Interviewer: The target is NapD, the periplasmic nitrate reductase chaperone from Flavobacteriaceae: MPIKSYLVHPSEGKKDQLAQKLSNMEHCEVLPAENEEVLILVTETNSKQEEEILKENLEQISDIKLMAMVSGFDTPKNT

The starting antibody Fv, numbered sequentially along each chain, is: VH: QVQLVQSGAEVKKPGASVKVSCKASGYTFGIYGISWVRQAPGQGIEWMGWINNLGGVTNYAQKVQGRVTMTTDRSTSTAYMDLRSLRSDDTAVYYCARDVDDDDDDDDDDEYREVWGQGTTVTVSS VL: DVVMTQSPLSLPVTLGQPASISCRSSQSNGKLKRSRYVNWFQQRPGQSPRRLIYKTSNRDSGVPDRFSGSGSGTDFTLKISRVEAEDVGFYYCMQTVGFTRTFGGGTKVEIK

Modelled complex:
Amino acid sequence: MPIKSYLVHPSEGKKDQLAQKLSNMEHCEVLPAENEEVLILVTETNSKQEEEILKENLEQISDIKLMAMVSGFDTPKNT
Amino acid sequence: QVQLVQSGAEVKKPGASVKVSCKASGYTFGIYGISWVRQAPGQGIEWMGWINNLGGVTNYAQKVQGRVTMTTDRSTSTAYMDLRSLRSDDTAVYYCARDVDDDDDDDDDDEYREVWGQGTTVTVSS
Amino acid sequence: DVVMTQSPLSLPVTLGQPASISCRSSQSNGKLKRSRYVNWFQQRPGQSPRRLIYKTSNRDSGVPDRFSGSGSGTDFTLKISRVEAEDVGFYYCMQTVGFTRTFGGGTKVEIK
């Protein structure tokens, strides 16, 4: 049910490793940016509780320098 | 009101390039992605790719990979599609569309409505 | 690559009668649920496409009740309960798989 999109900045030199790690995770699809040190991450879970657990797991990945939600893909709210 | 206004029709020779603009108004440009599609005469809709306006991340359809570049200019709220090495089968109407994908049912639908440009006819003839 | 196959390619209908358009995806499921949905678009003669149905069965804002979508897996259907003159045009299904979008080949609806 919940689906979110993120712009993910990998730690220096970790883009390819991070992309591979994220693509192997359940509930995640990943698109590495061409010629830039960023990734698009889409997460889709069955509940808000599962989403929070996934978010906590993502925050523990040392290969992620910064992760910011992208509202233009999957945000439901007014801006 | 939300609007996407595209540049005017173009006539090109094979081997040339074309750059179509898509100016957005009525919403915060940097939040939404822009998709580009085209429609050859008498044919269906072909997706060419999209660009994420926030980070400039692109994804191109395989058929145009290597010949297309999609960019944005946030200061003018304008998206661009540049197609190079034109061939006669690139003759089409090119559309930009605001790409919105909800993750929840019916949260505030009207503000996130999909919006299309009016189309830009590109004719490639020798 | 995902292929979306629409049928029929041409659909002449009598004004006031129902119409039904089928769309079949070459893939049964993507990794994420969003790849299991189909959107439907209408393109009236001389106009830009517009979205009618999103997430398989939800009508977009301002879309008349006579349009409905259904389906699951690889098989999806758009129905028009009573065709009106303004419904003439082309109809396309579309699916997102991963980060790409794929349109069906289209169905031309015209009044007999």

Designer: All structures and binding outcomes here are computed predictions, not measurements.

Interviewer: The first variant is VL Arg36→Gln + VL Thr100→Gln. What happens?

Designer: Neither original residue has a steady contact with NapD, and predicted affinity is about the same. The glutamines make none either, which probably explains it. The starting design remains the current lead.

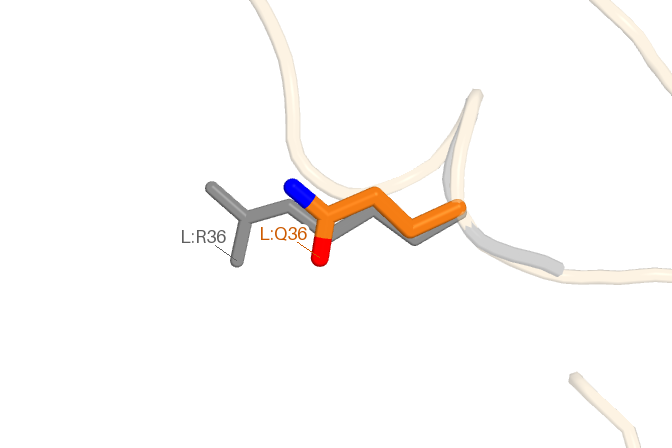
VL Arg36→Gln has no target residue near enough to draw; close-ups show old side chains gray, new ones orange and target residues blue. Each close-up shows one of several predicted models, with close polar atoms joined by dashes; the text follows the consensus of the predictions, so the two can differ.

Interviewer: What about VH Gly33→Glu + VL Lys33→Arg?

Designer: The glycine grazes target Gly72, while the lysine hydrogen-bonds to target Asn46 and, through its backbone, Glu44. Predicted affinity increases, and both mutations enter the current lead. In a shifted pose, the glutamate lies against target Phe73 and hydrogen-bonds to its backbone. The arginine adds a salt bridge to target Glu44, a hydrogen bond to the Thr45 backbone and packing against Met1. Either mutation could be responsible.

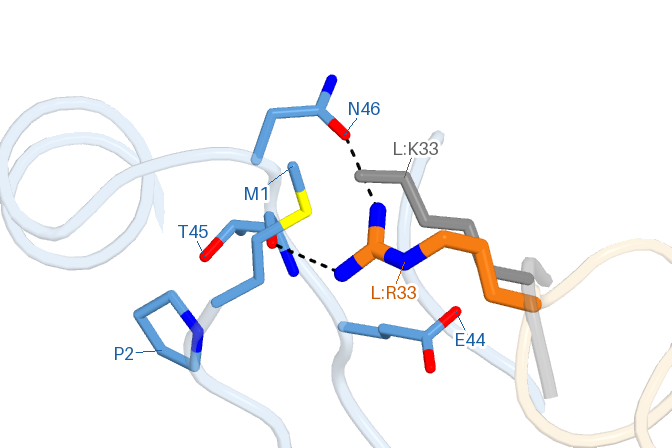
VL Lys33→Arg beside target Met1, Glu44, Thr45 and Asn46.

Interviewer: And VL Arg33→Lys + VL Thr96→Val?

Designer: The arginine holds those contacts, and the threonine hydrogen-bonds to target Asp74. The variant is level by the score, so the current lead stays. The arginine's extra contacts and the threonine's bond disappear, but the pose shifts, and new contacts, including VH Tyr32 with target Gly72, may compensate.

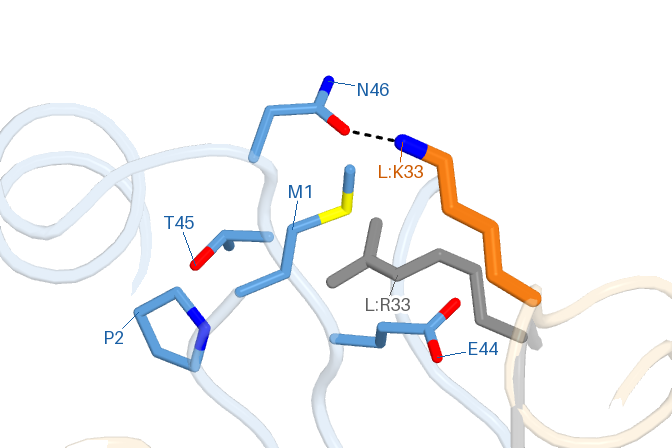
VL Arg33→Lys beside target Met1, Glu44, Thr45 and Asn46.

Interviewer: How does VH Ile31→Leu + VL Thr96→Val fare?

Designer: The isoleucine rests on target Val70, and the threonine bonds to target Asp74. Predicted affinity hardly moves, and neither mutation is kept. Both contacts go, but the leucine preserves a backbone hydrogen bond to target Ser71, which may matter more than its side chain.

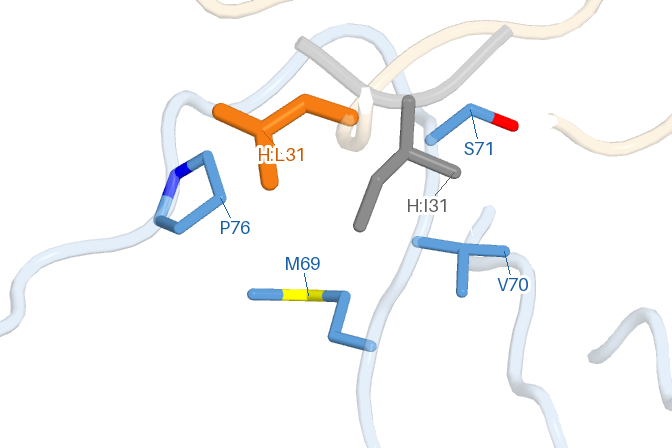
VH Ile31→Leu near target Met69, Val70 and Ser71.

Interviewer: What comes of VH Glu33→Arg + VH Thr58→Lys?

Designer: The glutamate bonds to the target Phe73 backbone; the threonine has no steady partner. This is a far poorer predicted binder, with no reliable pose. Arginine may be unsuitable because it replaces a hydrogen-bond acceptor with a long, positive donor, though the lysine could contribute.

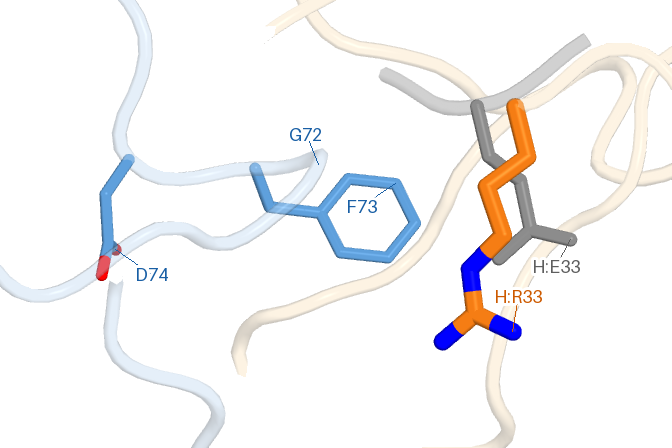
VH Glu33→Arg with target Gly72, Phe73 and Asp74.

Interviewer: And VL Leu32→Phe + VL Ser35→Ala?

Designer: The leucine nestles among target His27, Glu29, Val42 and Glu44, and the serine just brushes Glu29. Predicted affinity decreases sharply, and the complex cannot be placed with confidence. A rigid ring may fit badly against these strands, but the alanine's effect is not separated.

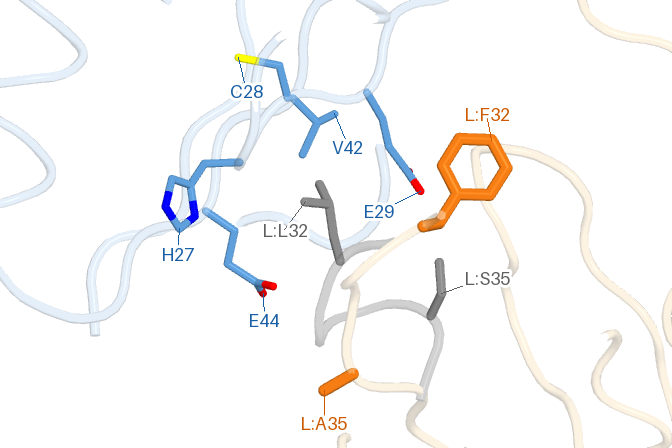
VL Leu32→Phe + VL Ser35→Ala, overlaid on the earlier pose, with target His27, Glu29, Val42 and Glu44.

Interviewer: What about VH Asn52→Ile + VH Glu114→Leu?

Designer: The asparagine, in CDR-H2, touches target Phe73, while the glutamate has no stable contact. Predicted affinity increases greatly, making this the current lead. The isoleucine meets target Ile40 and Phe73, plausibly suiting that hydrophobic patch better than an amide. The pose shifts: VH Ile31 and Glu33 pair backbone to backbone with target Ser71, and VL Arg33 loses its salt bridge. The leucine makes no steady contact but could act indirectly.

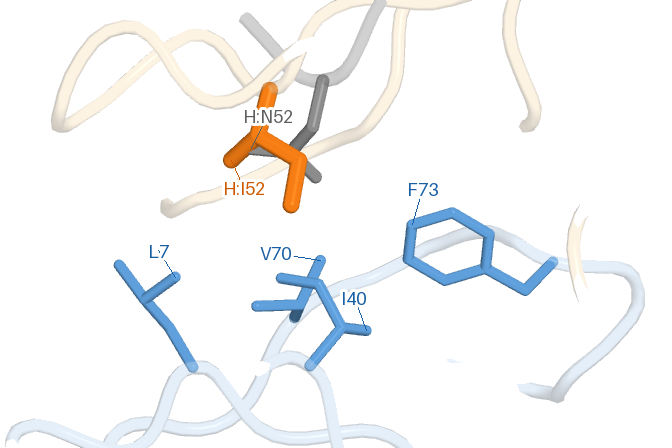
VH Asn52→Ile among target Leu7, Ile40, Val70 and Phe73.

Interviewer: How about VH Asp101→Phe + VL Arg101→Phe?

Designer: The aspartate touches target Lys77, and the arginine forms a salt bridge with target Asp74. This is a comparable predicted binder and is not adopted. VH Phe101 lies against target Pro76 and Lys77, while VL Phe101 finds no partner. The added packing may offset the lost bridge.

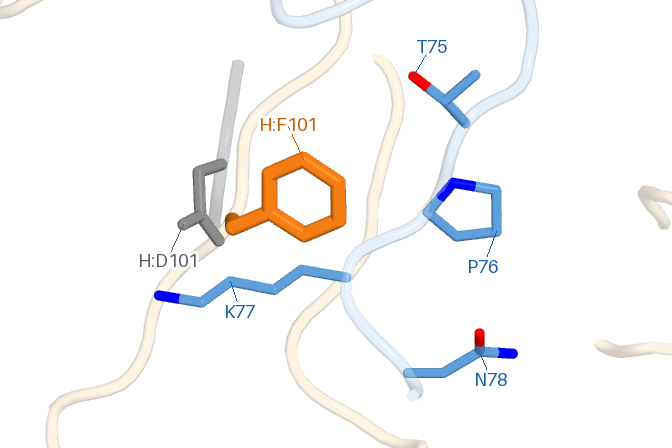
VH Asp101→Phe beside target Thr75, Pro76, Lys77 and Asn78.

Interviewer: What does VH Ile52→Tyr + VH Tyr112→Trp do?

Designer: The isoleucine contacts target Ile40 and Phe73, and VH Tyr112 contacts target Pro76. The variant is inferior by the score. VH Tyr52 instead meets target Leu7, Val70 and the Ser71 backbone, and the tryptophan meets target Asp74. VH Glu33 loses its backbone bond to target Ser71, so the larger residue at VH 52 may disturb that pairing.

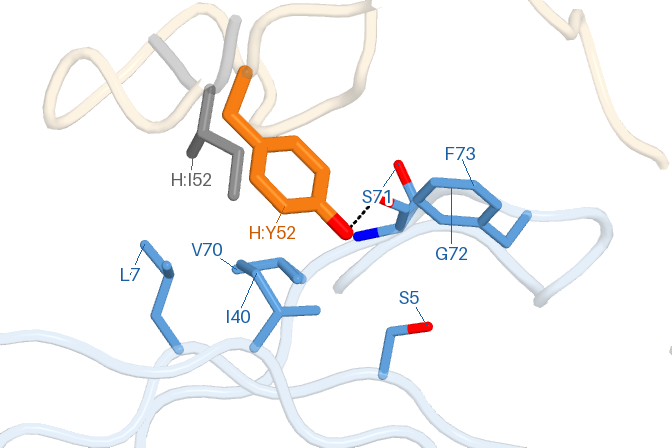
VH Ile52→Tyr among target Leu7, Ile40, Val70, Ser71 and Phe73.

Interviewer: And VH Ile52→Tyr + VL Arg33→His?

Designer: The isoleucine starts on the same patch, and the arginine touches target Met1, Glu44 and Asn46. Here predicted affinity decreases steeply. The tyrosine again reaches target Ser71, while VH Ile31 and Glu33 both lose their backbone bonds to it. The histidine gains a bond to target Glu44 but misses Asn46. These losses may add up.

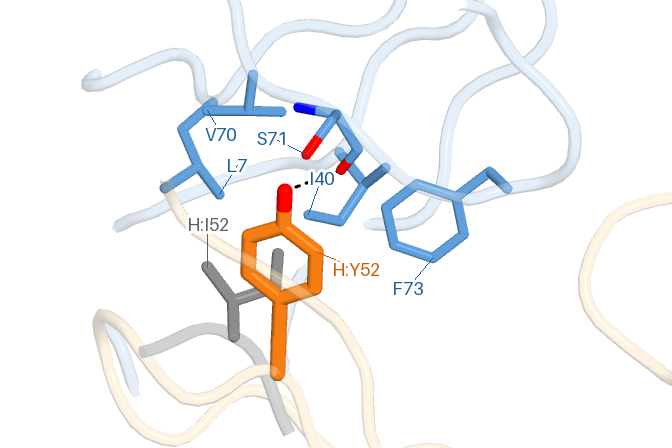
VH Ile52→Tyr with target Leu7, Val70, Ser71 and Phe73.

Interviewer: What happens with VH Ile52→Arg + VL Leu32→Phe?

Designer: The isoleucine covers target Ile40 and Phe73; the leucine spans target His27 to Glu29, Val42 and Glu44. The result is a much poorer predicted binder without a trustworthy pose. Burying a charge in the hydrophobic patch could be costly, and VL Phe32 is already suspect.

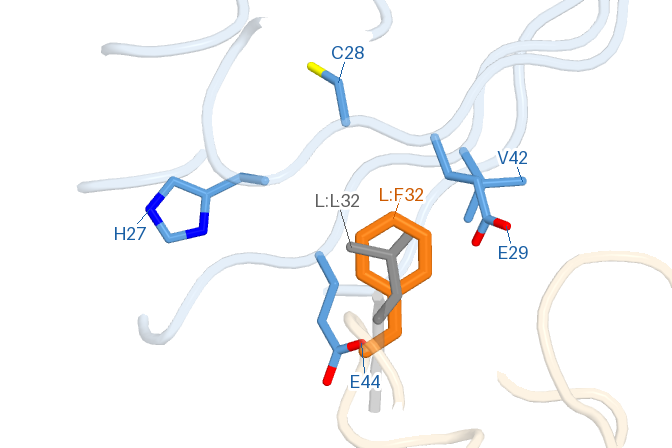
VL Leu32→Phe among target His27, Glu29, Val42 and Glu44.

Interviewer: And VL Leu32→Tyr + VL Phe99→Ile?

Designer: The leucine sits as before, and the phenylalanine, in CDR-L3, spreads across target Glu29, Val30, Leu31, Ile40, Val42 and Phe73. By the score this variant is far inferior, and no dependable pose emerges. Adding a ring at VL 32, removing the broad one at VL 99, or both may spoil the fit.

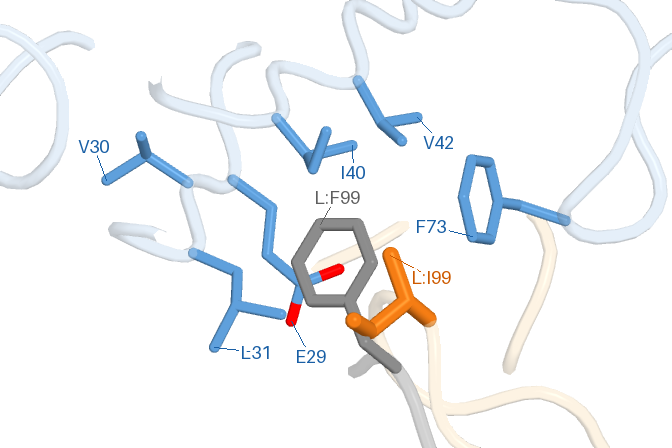
VL Phe99→Ile, overlaid on the earlier pose, with target Leu31, Ile40, Val42 and Phe73.

Interviewer: How does VH Tyr32→Ile + VL Tyr37→Arg compare?

Designer: The VH tyrosine rests on target Ser71, and the VL tyrosine skims target Glu44. Predicted affinity is essentially unchanged, so the current lead stands. The isoleucine scarcely reaches target Ser71, while the arginine forms a salt bridge with target Glu44, perhaps an even trade.

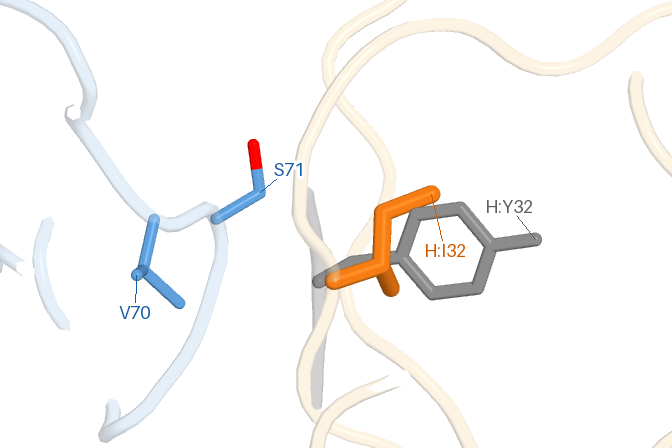
VH Tyr32→Ile beside target Val70 and Ser71.

Interviewer: What about VH Leu54→Trp + VL Leu32→Arg?

Designer: The VH leucine touches target Leu7, and the VL leucine occupies its site around target Glu29 and Val42. The variant roughly ties by the score and is not kept. The tryptophan retains the contact, and the arginine forms a salt bridge with target Glu29. VL Lys31 loses its bonds to the target backbone, but gains such as VL Arg51 pairing with target Asp74 may compensate. Arginine's flexibility and charge might let it fit where rings seem not to.

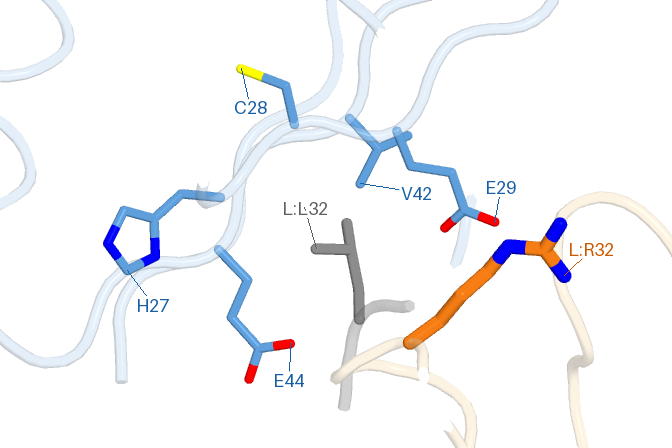
VL Leu32→Arg among target His27, Glu29, Val42 and Glu44.

Interviewer: And VH Asp99→Ala + VL Asn29→Ser?

Designer: The aspartate, in CDR-H3, sits close to target Asp74; the asparagine has no steady contact. This is a better predicted binder and becomes the current lead. The alanine only grazes target Ser71 and Gly72, and the serine has no partner. Relief of repulsion between negative charges is the likely reason, though the mutations are not separated.

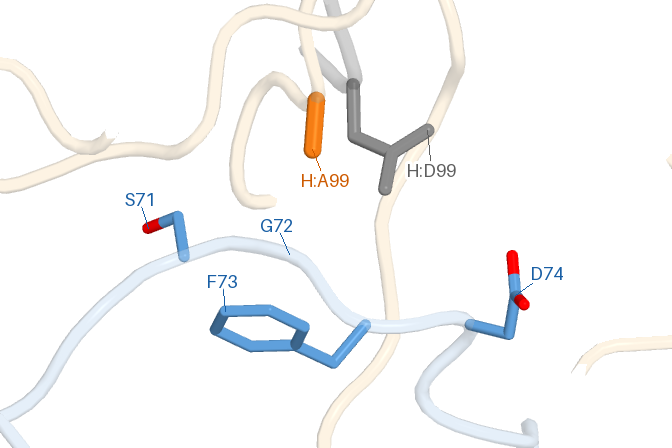
VH Asp99→Ala near target Ser71, Gly72, Phe73 and Asp74.

Interviewer: What follows from VH Glu33→Gln + VH Ile52→Ser?

Designer: The glutamate bonds to the target Phe73 backbone, and the isoleucine now lies against target Val70 and Phe73. There is a large decrease in predicted affinity. The glutamine lacks that bond, the serine hardly reaches the patch, and VL Phe99 loses target Phe73 too. A looser fit around that ring probably explains the drop.

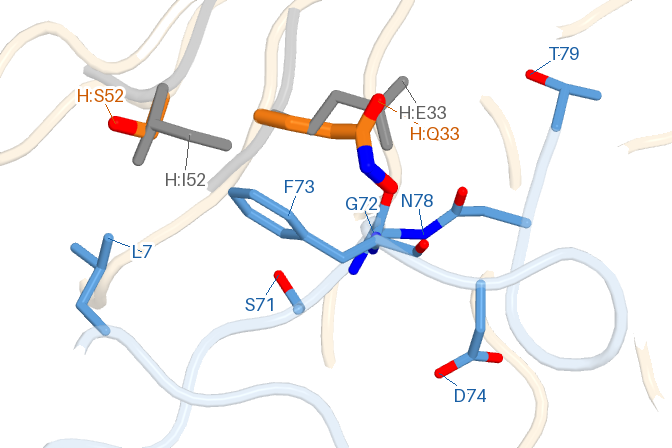
VH Glu33→Gln + VH Ile52→Ser with target Leu7, Ser71, Gly72 and Phe73.

Interviewer: How about VL Arg33→Lys + VL Arg36→Asn?

Designer: VL Arg33 touches target Met1, Glu44 and Asn46, while VL Arg36 has no lasting contact. Predicted affinity holds steady, and the current lead is retained. Lysine reproduces those contacts and the asparagine adds none, suggesting that either long, positive side chain serves at VL 33.

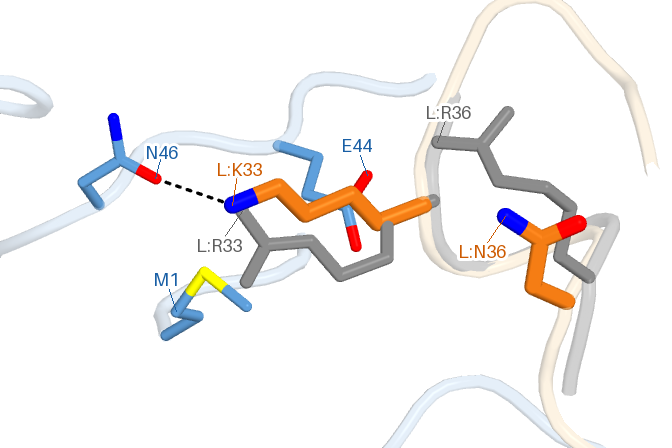
VL Arg33→Lys + VL Arg36→Asn with target Met1, Glu44 and Asn46.

Interviewer: And VL Leu32→Ile + VL Phe99→Val?

Designer: Both original residues lie across the target strands, sharing Glu29 and Val42. The variant is a far poorer predicted binder. The isoleucine keeps its neighbors except target Cys28, whereas the valine loses target Glu29, Val30 and Val42. That points to the missing ring, although isoleucine's different branching may also matter.

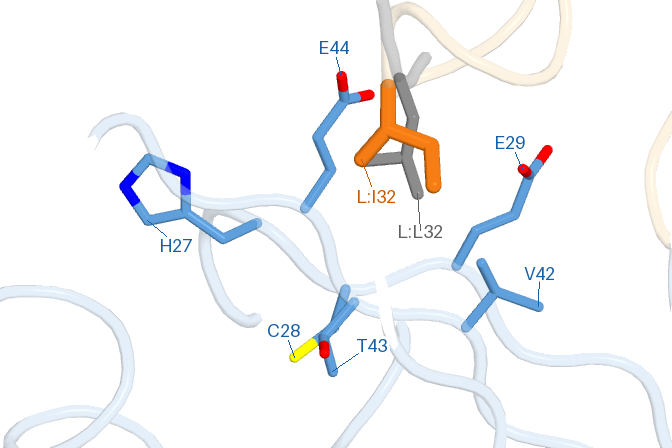
VL Leu32→Ile among target His27, Cys28, Glu29, Val42 and Glu44.

Interviewer: Which design is best overall?

Designer: The current lead, which is far superior to the start by the score and has a confidently predicted interface. It carries VH Gly33→Glu + VH Asn52→Ile + VH Asp99→Ala + VH Glu114→Leu + VL Asn29→Ser + VL Lys33→Arg.

Its sequence is: VH: QVQLVQSGAEVKKPGASVKVSCKASGYTFGIYEISWVRQAPGQGIEWMGWIINLGGVTNYAQKVQGRVTMTTDRSTSTAYMDLRSLRSDDTAVYYCARAVDDDDDDDDDDEYRLVWGQGTTVTVSS VL: DVVMTQSPLSLPVTLGQPASISCRSSQSSGKLRRSRYVNWFQQRPGQSPRRLIYKTSNRDSGVPDRFSGSGSGTDFTLKISRVEAEDVGFYYCMQTVGFTRTFGGGTKVEIK

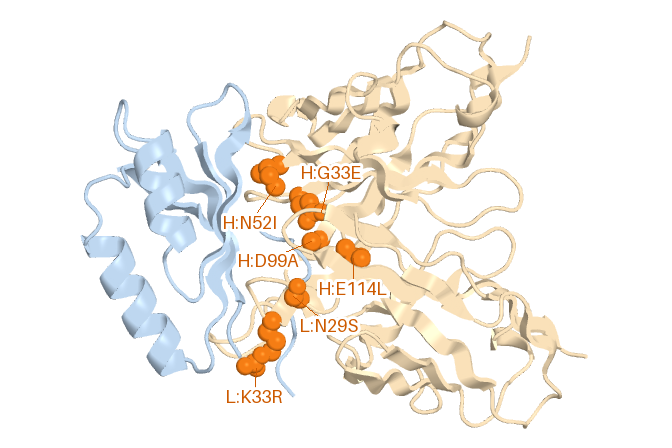
The final complex, with NapD pale blue, the Fv pale orange and side chains that differ from the start as orange spheres.

Interviewer: What does this target want from a binder?

Designer: The predictions favor close hydrophobic packing around target Ile40, Val42, Val70 and Phe73, with isoleucine at VH 52 and phenylalanine at VL 99. Along the target loop from Ser71 to Asp74, they favor backbone pairing, a hydrogen-bond acceptor such as glutamate at VH 33, and a small, neutral residue at VH 99. Near target Glu29 and Glu44, they favor a positive CDR-L1, with leucine or possibly arginine at VL 32 and arginine or lysine at VL 33.

They disfavor tyrosine, arginine or serine at VH 52, arginine or glutamine at VH 33, an acid at VH 99, aromatic rings at VL 32 and smaller branched residues at VL 99. Because the mutations come in pairs, each preference for a single position remains an inference.